# An antibody against the loop and helical surface of a DUF5063 protein

The surface this binder covers has two parts: a stretch of loop bearing acidic and small side chains, and a helical patch that displays a tryptophan and an arginine. It belongs to a DUF5063 domain-containing protein from Rhodospirillales. The binder is an antibody Fv, numbered sequentially along each chain.

Target sequence: MLDSVRYFLRLFEDATPAEERTPERLCDVLDRLLIAYHETADTAPETDAQPPSRDFQEDRRLMERCFSDFGLYGWSEPEERPGGDVMVGDAIDDLADLYAELRGVDWLSTNSGQADAVWGFRSGYRTHWGRHLLNLRSYLHWKLHEGP

Starting binder: VH: QVQLTESGPGLVAPSQSLSITCTVSGFDLSKVYMHWVRQPPGKGLEWLVVIKIDDNKDYNSALKSRLSISKDNSKSQVFLKMNSLQTDDTAMYYCARSRPMDYWGQGTTLTVSS VL: DIELTQSPATLSVTPGDSVSLSCRASQSVELKLHWYQQKSHESPRLLIKYVKFLDSGIPSRFSGSGSGTDFTLSINSVETEDFGMYFCQQSNLAPWTFGGGTKLEIK

Computed backbone of the complex, before any changes:
Amino acid sequence: MLDSVRYFLRLFEDATPAEERTPERLCDVLDRLLIAYHETADTAPETDAQPPSRDFQEDRRLMERCFSDFGLYGWSEPEERPGGDVMVGDAIDDLADLYAELRGVDWLSTNSGQADAVWGFRSGYRTHWGRHLLNLRSYLHWKLHEGP
Amino acid sequence: QVQLTESGPGLVAPSQSLSITCTVSGFDLSKVYMHWVRQPPGKGLEWLVVIKIDDNKDYNSALKSRLSISKDNSKSQVFLKMNSLQTDDTAMYYCARSRPMDYWGQGTTLTVSS
Amino acid sequence: DIELTQSPATLSVTPGDSVSLSCRASQSVELKLHWYQQKSHESPRLLIKYVKFLDSGIPSRFSGSGSGTDFTLSINSVETEDFGMYFCQQSNLAPWTFGGGTKLEIK
């Protein structure tokens, strides 16, 4: 789990070469996060530790600098009734949400413990960043293989 | 060994203020949430207030104007203050730690009576 | 405020019976729902955290299930020490409310 989280986070470090920030590398990184979810145990947190708050706009600006050609896309909720509302997704917002949440998981592993980090990773996947990952992954597949 | 002990005045007249101290041991007070919860005789539990690790606080909505919480990490103490007491504030008052509340004190009884 | 409604208010059983206690939230509390036991003249005791995880020292006859708004505490083969009050509590959104409680009593 932690190796996959840190693999994602390294894409956005100043020391990381720009040629490593490709849609193909990002697909690999996101797929490893999905596998890590299935490999982690379902556990409770052990402490009250909370990651520091983050400024979403600062994180968003970092994501734009790292993946400047990402844009908007349409998506809809999977529903029993075809023809539901089409919503506007934003690949940079997806990245920023993933980044903020996974920075929190890394902080918990360093400043609290594995149980808190695993719970944060798993609960965040189920309730927040998992949808962003899946939408972004779909956008990347389209961008690499299907779009113009 | 985790221990929490409440101490308070026991009996207070209406319109007066309550001050209760929770003294803790066996853990680092700066690394946990601390709560106050009360229970009127024969009734259920009522959550009052939390002080978080970052010293931010959340309050019971109906009682917010009358409640305050503080802590002193160096003395291992948490303090509850409640103003403008009335007879329906008569209850057992507990301190409890963490989320969920994994350790509770024995409680201290407050009676508000003339 | 999130309101937690527990039912039934009172449940009368014979030792050895299996029972389920309900807690319903007025809006989603995700998985941040906890259960406490309180015996006469005692402080509350944490039983189950985050829906289904037993706290340390809690017997395996206790279990929890649910998500979102509907939650259940189950006791398989009630023992005499299990009689008392049971409260659910949510930690998803302040104020961190308790349910009204279910009294488990001997028939």

In the target, the loop contributes D42 through P45 and D48 through Q50, and the helical patch contributes W119, S123, R126 and T127. The heavy chain meets the loop around D48, while the light chain spans the earlier loop segment and the helical patch.

Every structure and binding outcome here comes from prediction, and none has been measured. Each mutant is made from the baseline, the best design so far, and compared with it.

## The heavy chain at target D48 and Q50

With heavy-chain Y33->H, the predicted interaction with the target suffers greatly. The original tyrosine, in CDR-H1, rests against target D48, makes a backbone hydrogen bond to it, and hydrogen-bonds to target Q50. Histidine is also aromatic and polar but has a shorter reach, which may be why this mutant cannot be placed reliably on the target.

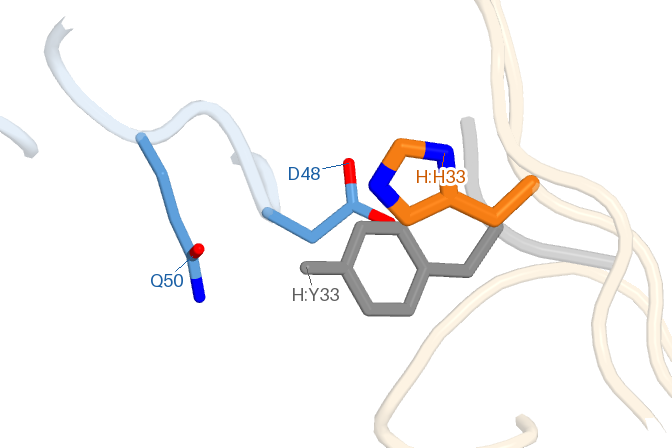
Heavy-chain Y33->H near target D48 and Q50, with the old side chain gray, the new one orange and target residues blue. Dashes in these pictures mark polar contacts in a single prediction; only those that persist from model to model count as bonds in the text.

The heavy-chain S98->N mutant falls far below the baseline in modelled binding. This CDR-H3 serine only grazes target D48, and with asparagine no dependable complex emerges. So slight a contact does not explain so large a loss.

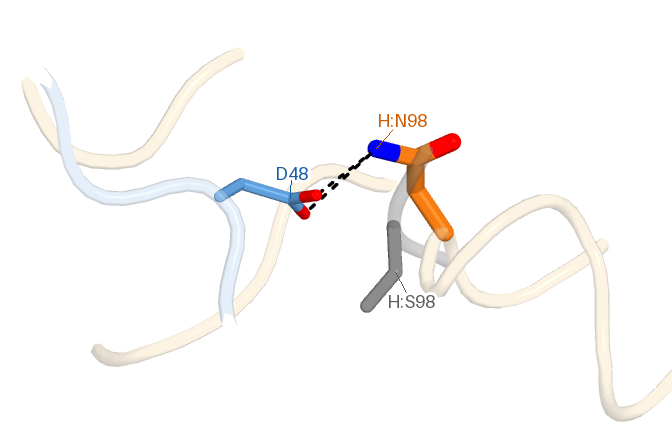
Heavy-chain S98->N beside target D48.

When heavy-chain Y33->G is assessed, the mutant is predicted to bind much less strongly than the baseline. Glycine removes the whole side chain from beside target D48 and Q50, and the binder's position becomes uncertain. Lost contact surface and a more flexible backbone are both plausible causes.

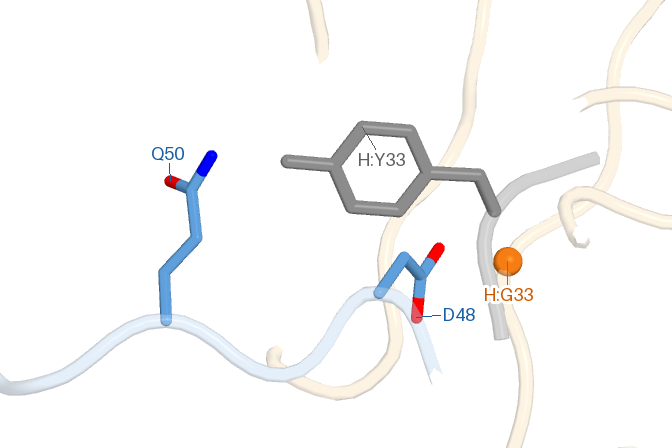
Heavy-chain Y33->G with target D48 and Q50.

Consider the binder carrying heavy-chain Y33->Q and light-chain L31->I, which is expected to bind far more weakly than the baseline. Glutamine can form hydrogen bonds but has no ring to lay against target D48. The CDR-L1 leucine only brushes target R126 before its edit. Neither new residue can be located with confidence, and their effects cannot be separated.

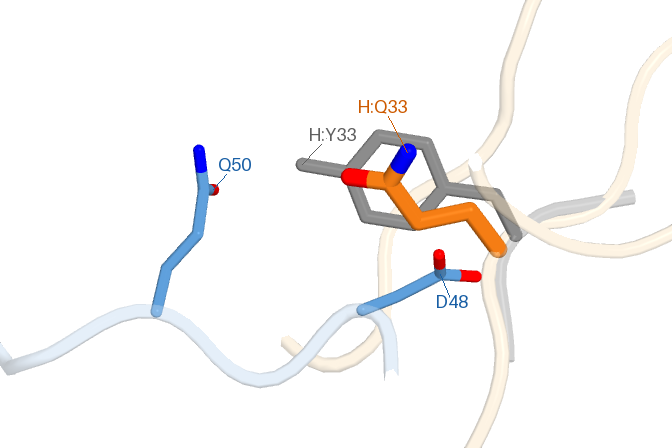
Heavy-chain Y33->Q near target D48 and Q50.

Carrying heavy-chain R99->F, the binder forms a weaker predicted interaction than the baseline. The CDR-H3 arginine makes a backbone hydrogen bond to target D48 and lies against target Q50, whereas the mutant has no well-defined binding arrangement. A flexible, positive side chain probably suits this acidic, polar loop better than a nonpolar ring.

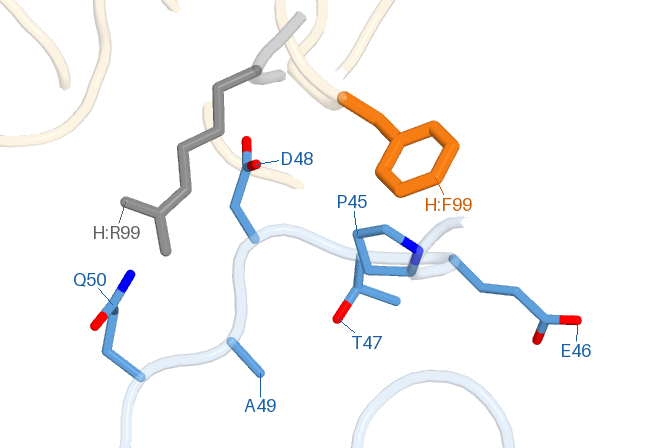
Heavy-chain R99->F alongside target P45 through Q50.

## The light chain at target P45 and the helical patch

With light-chain Y50->D, the binder is severely impaired in computed binding relative to the baseline. This CDR-L2 tyrosine touches target P45 and W119, bridging loop and helix. The mutant's contacts are unresolved, but a short, charged aspartate is presumably a poor partner for proline and tryptophan rings.

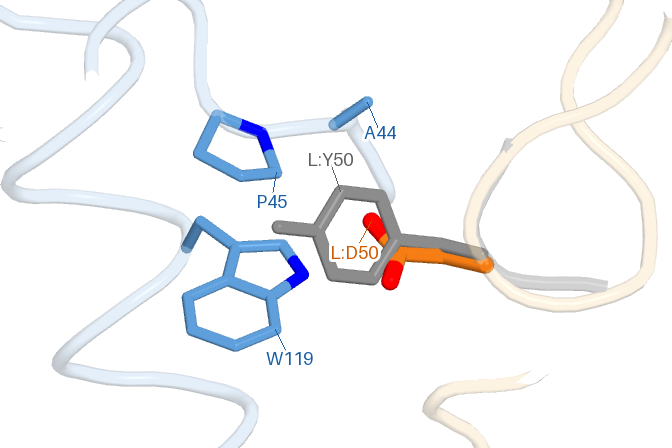
Light-chain Y50->D, overlaid on the earlier design's pose, with target A44, P45 and W119.

With light-chain E30->D and N92->V together, the predicted interaction benefits. In CDR-L1, the glutamate lies against target T127. The aspartate keeps that contact and adds a salt bridge to target R126, perhaps because its shorter side chain positions the charge better. Position 92, in CDR-L3, has no lasting target contact before or after.

Elsewhere, heavy-chain R99 gains a salt bridge to target D48, and light-chain L31 and K32 settle against target R126 and W119, respectively. Neither edit is tested alone, so the gain belongs to the pair, and both enter the new baseline.

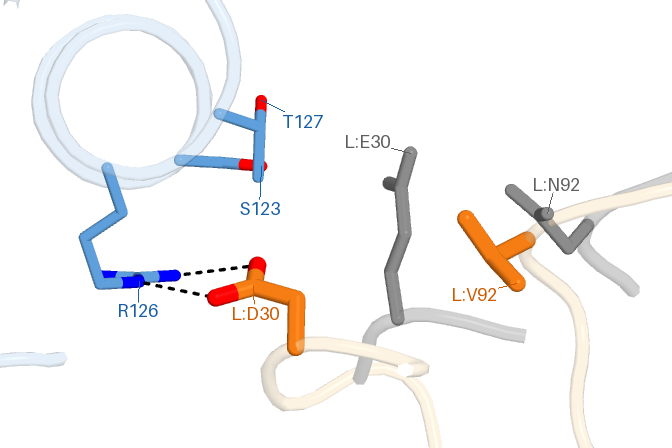
Light-chain E30->D and N92->V with target S123, R126 and T127.

## The binder residues along the target loop

The heavy-chain Y33->S mutant greatly underperforms the new baseline in predicted binding. The tyrosine here lies against both target D48 and Q50, with its hydrogen bonds intact. Serine yields no trustworthy complex, suggesting that a hydroxyl is not enough without the ring that holds it out toward the target.

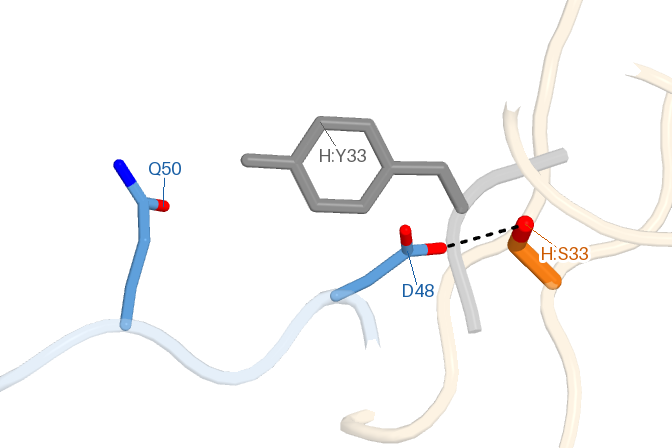
Heavy-chain Y33->S near target D48 and Q50.

Assessed together, heavy-chain V32->F and D54->G give a mutant expected to bind much less strongly than the baseline. The CDR-H1 valine and CDR-H2 aspartate make only glancing contact with target D48 and Q50, respectively, and the mutant's placement is uncertain. Added bulk or added flexibility could disturb the binder's loops, but the contacts do not settle the cause.

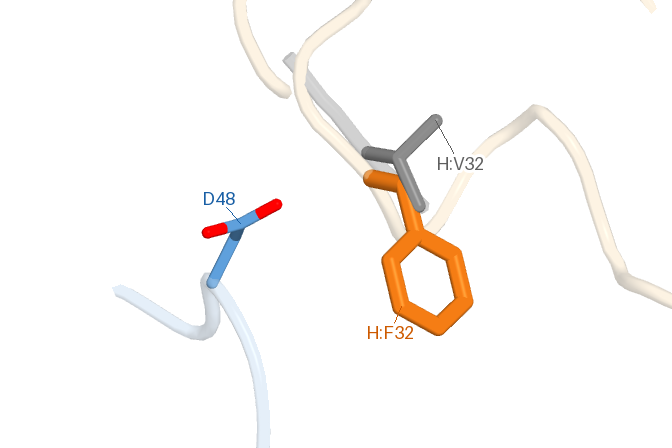
Heavy-chain V32->F beside target D48.

Take the binder carrying heavy-chain S98->F and light-chain Y50->D, which falls far short of the baseline in modelled binding. It gives up a serine at the edge of target D48 and a tyrosine that now covers target A44, P45 and W119, and it docks in no reliable way. The tyrosine edit was already very damaging alone, so little can be concluded about the phenylalanine.

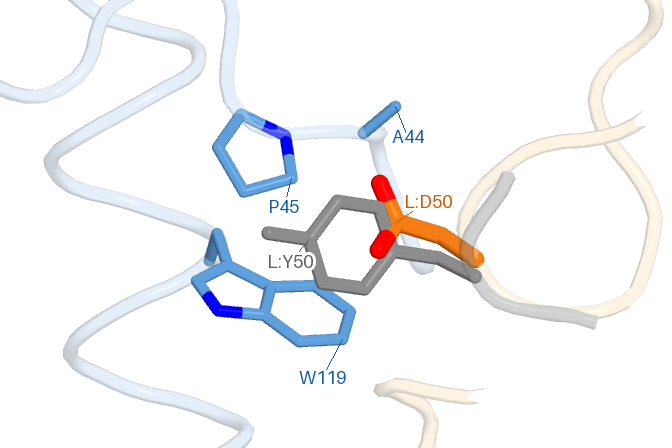
Light-chain Y50->D, superimposed on the earlier design's pose, near target A44, P45 and W119.

## CDR-L1 at target W119 and R126

Carrying light-chain L31->F, the binder forms a far weaker computed interaction than the baseline. Leucine nestles against target W119 and R126, whereas phenylalanine, although larger, hardly reaches either. The salt bridge from heavy-chain R99 to target D48 also disappears. Both side chains are hydrophobic, so shape is the likely issue: a rigid, flat ring may not fit where leucine does.

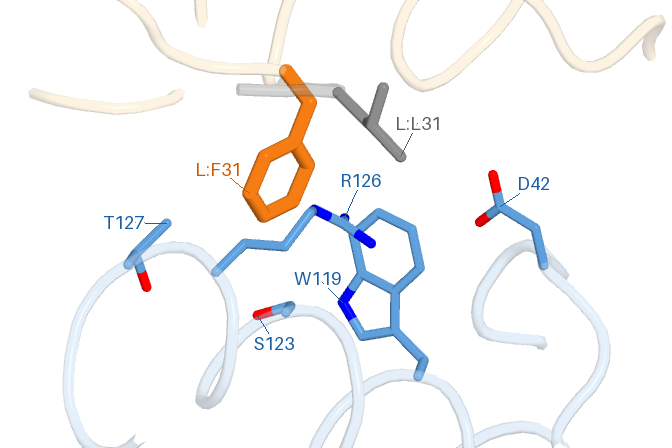
Light-chain L31->F among target D42, W119, S123, R126 and T127.

## The heavy-chain loops around target D48

With heavy-chain Y33->A, the binder is greatly impaired in predicted binding relative to the baseline. A methyl group is unlikely to replace the tyrosine's contacts with target D48 and Q50, and no clear binding mode appears. Since alanine is less flexible than glycine, the missing side chain is probably the problem common to both.

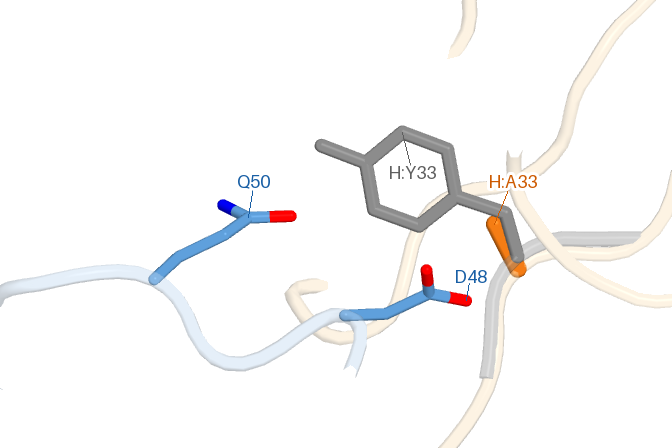
Heavy-chain Y33->A, overlaid on the earlier design's pose, with target D48 and Q50.

With heavy-chain K52->E and S98->K, the predicted interaction is essentially unaffected. Position 52, in CDR-H2, skims target Q50 with either charge. The new lysine at 98 lies against target D48, while heavy-chain R99 loses its salt bridge to that residue, so the changes may offset each other. Position 98 can apparently hold a long side chain, at least in this pairing. Neither edit is carried forward.

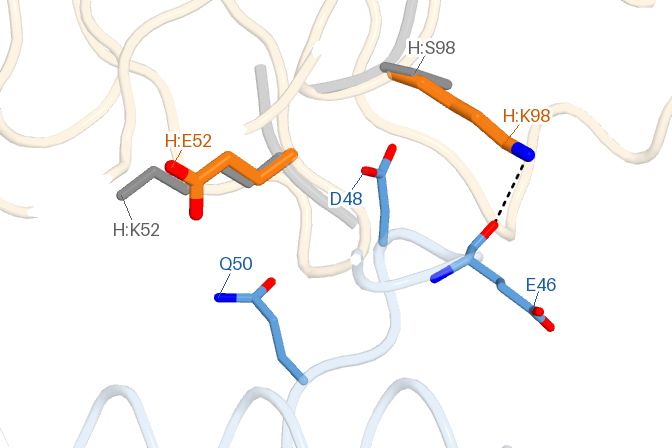
Heavy-chain S98->K and K52->E with target E46, D48 and Q50.

The heavy-chain V32->D mutant trails the baseline by a wide margin in computed binding. Valine has only marginal contact with target D48, and the aspartate mutant cannot be positioned with certainty. Charge repulsion is possible, as is a role for valine in supporting CDR-H1, which would also fit the earlier mutant with phenylalanine here.

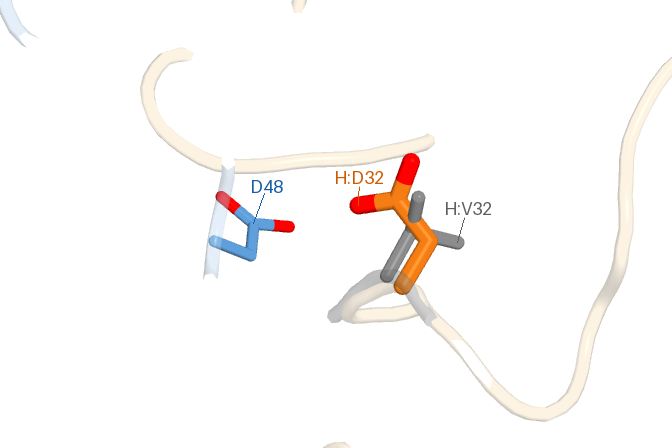
Heavy-chain V32->D, placed on the earlier design's pose, beside target D48.

## The light chain at target D42 and W119

When heavy-chain S98->G and light-chain F53->I are assessed together, the mutant is predicted to bind far less strongly than the baseline. The serine scarcely meets target D48, while the CDR-L2 phenylalanine spreads across target D42, T43 and A44. Isoleucine may cover that stretch less well, or glycine may loosen CDR-H3. The resulting complex is too uncertain to tell.

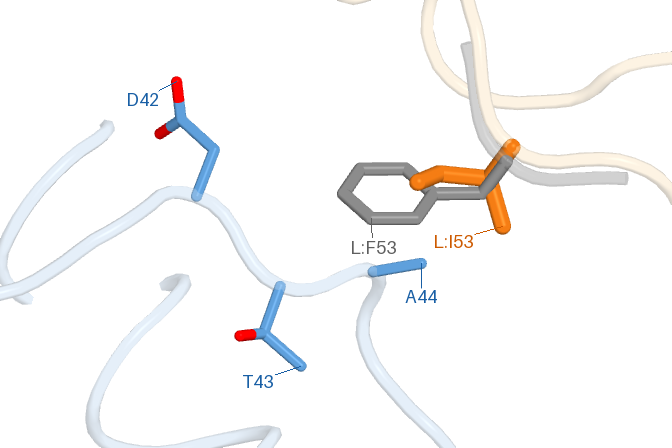
Light-chain F53->I alongside target D42, T43 and A44.

Consider the binder carrying light-chain K32->E, which outperforms the baseline in predicted binding. Both lysine and glutamate at this CDR-L1 position rest against target W119, and the salt bridge from heavy-chain R99 to target D48 is lost, so the contacts do not explain the gain. A negative charge may be more compatible with the patch that holds target R126, although no new salt bridge appears. The edit joins the baseline.

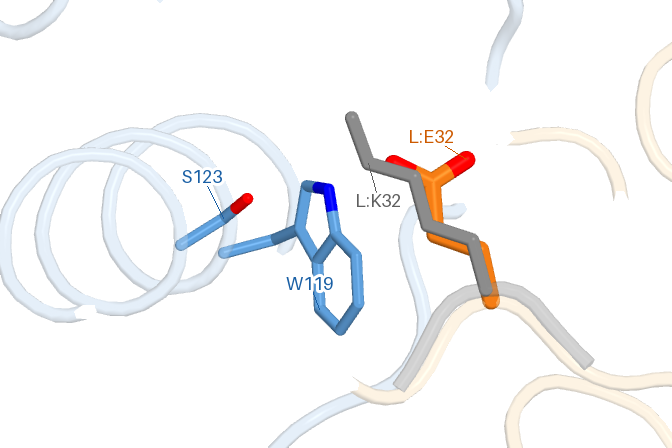
Light-chain K32->E with target W119 and S123.

## The whole interface

The best design overall carries light-chain E30->D, K32->E and N92->V, with the heavy chain unchanged. Its predicted binding is far better than that of the starting binder, and its interface is modelled with confidence.

Final binder: VH: QVQLTESGPGLVAPSQSLSITCTVSGFDLSKVYMHWVRQPPGKGLEWLVVIKIDDNKDYNSALKSRLSISKDNSKSQVFLKMNSLQTDDTAMYYCARSRPMDYWGQGTTLTVSS VL: DIELTQSPATLSVTPGDSVSLSCRASQSVDLELHWYQQKSHESPRLLIKYVKFLDSGIPSRFSGSGSGTDFTLSINSVETEDFGMYFCQQSVLAPWTFGGGTKLEIK

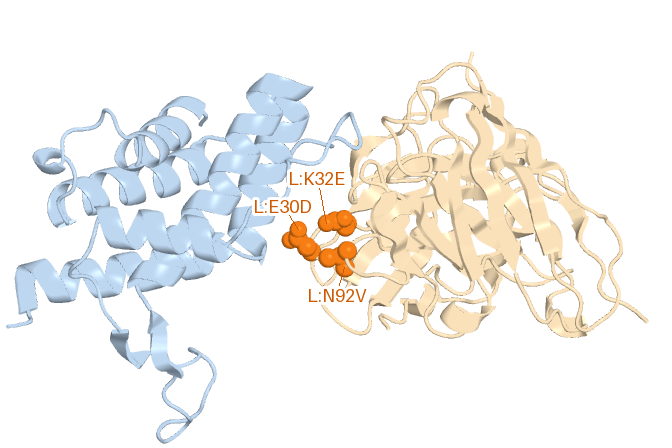
The whole final complex, with the target pale blue, the binder pale orange and side chains that differ from the start shown as orange spheres.

At target D48 and Q50, the predictions favor heavy-chain Y33, which combines a broad ring with hydrogen bonding. Every mutant that replaces it fares far worse. Heavy-chain I53 adds nonpolar contact with target D48 and A49, though it is never varied. Arginine is preferred to phenylalanine at heavy-chain 99, but its salt bridge appears dispensable.

Along target D42 through P45, the predictions favor keeping the light-chain aromatics: Y50, which also reaches target W119, and F53, whose evidence comes only from a paired edit. Two untested light-chain residues support them, framework K49 against target A44 and K52 in a salt bridge with target D42.

At the helical patch, the favored light-chain pattern is a leucine between two acidic residues: D30 pairs with target R126, L31 fits against target W119 and R126, and E32 lies against target W119. Light-chain V92 accompanies D30, with its own contribution unknown.

The predictions argue against shrinking heavy-chain Y33, putting aspartate at light-chain 50 or heavy-chain 32, putting phenylalanine at light-chain 31, or putting asparagine at heavy-chain 98. As heavy-chain V32 and S98 show, a residue with little target contact is not necessarily free to change.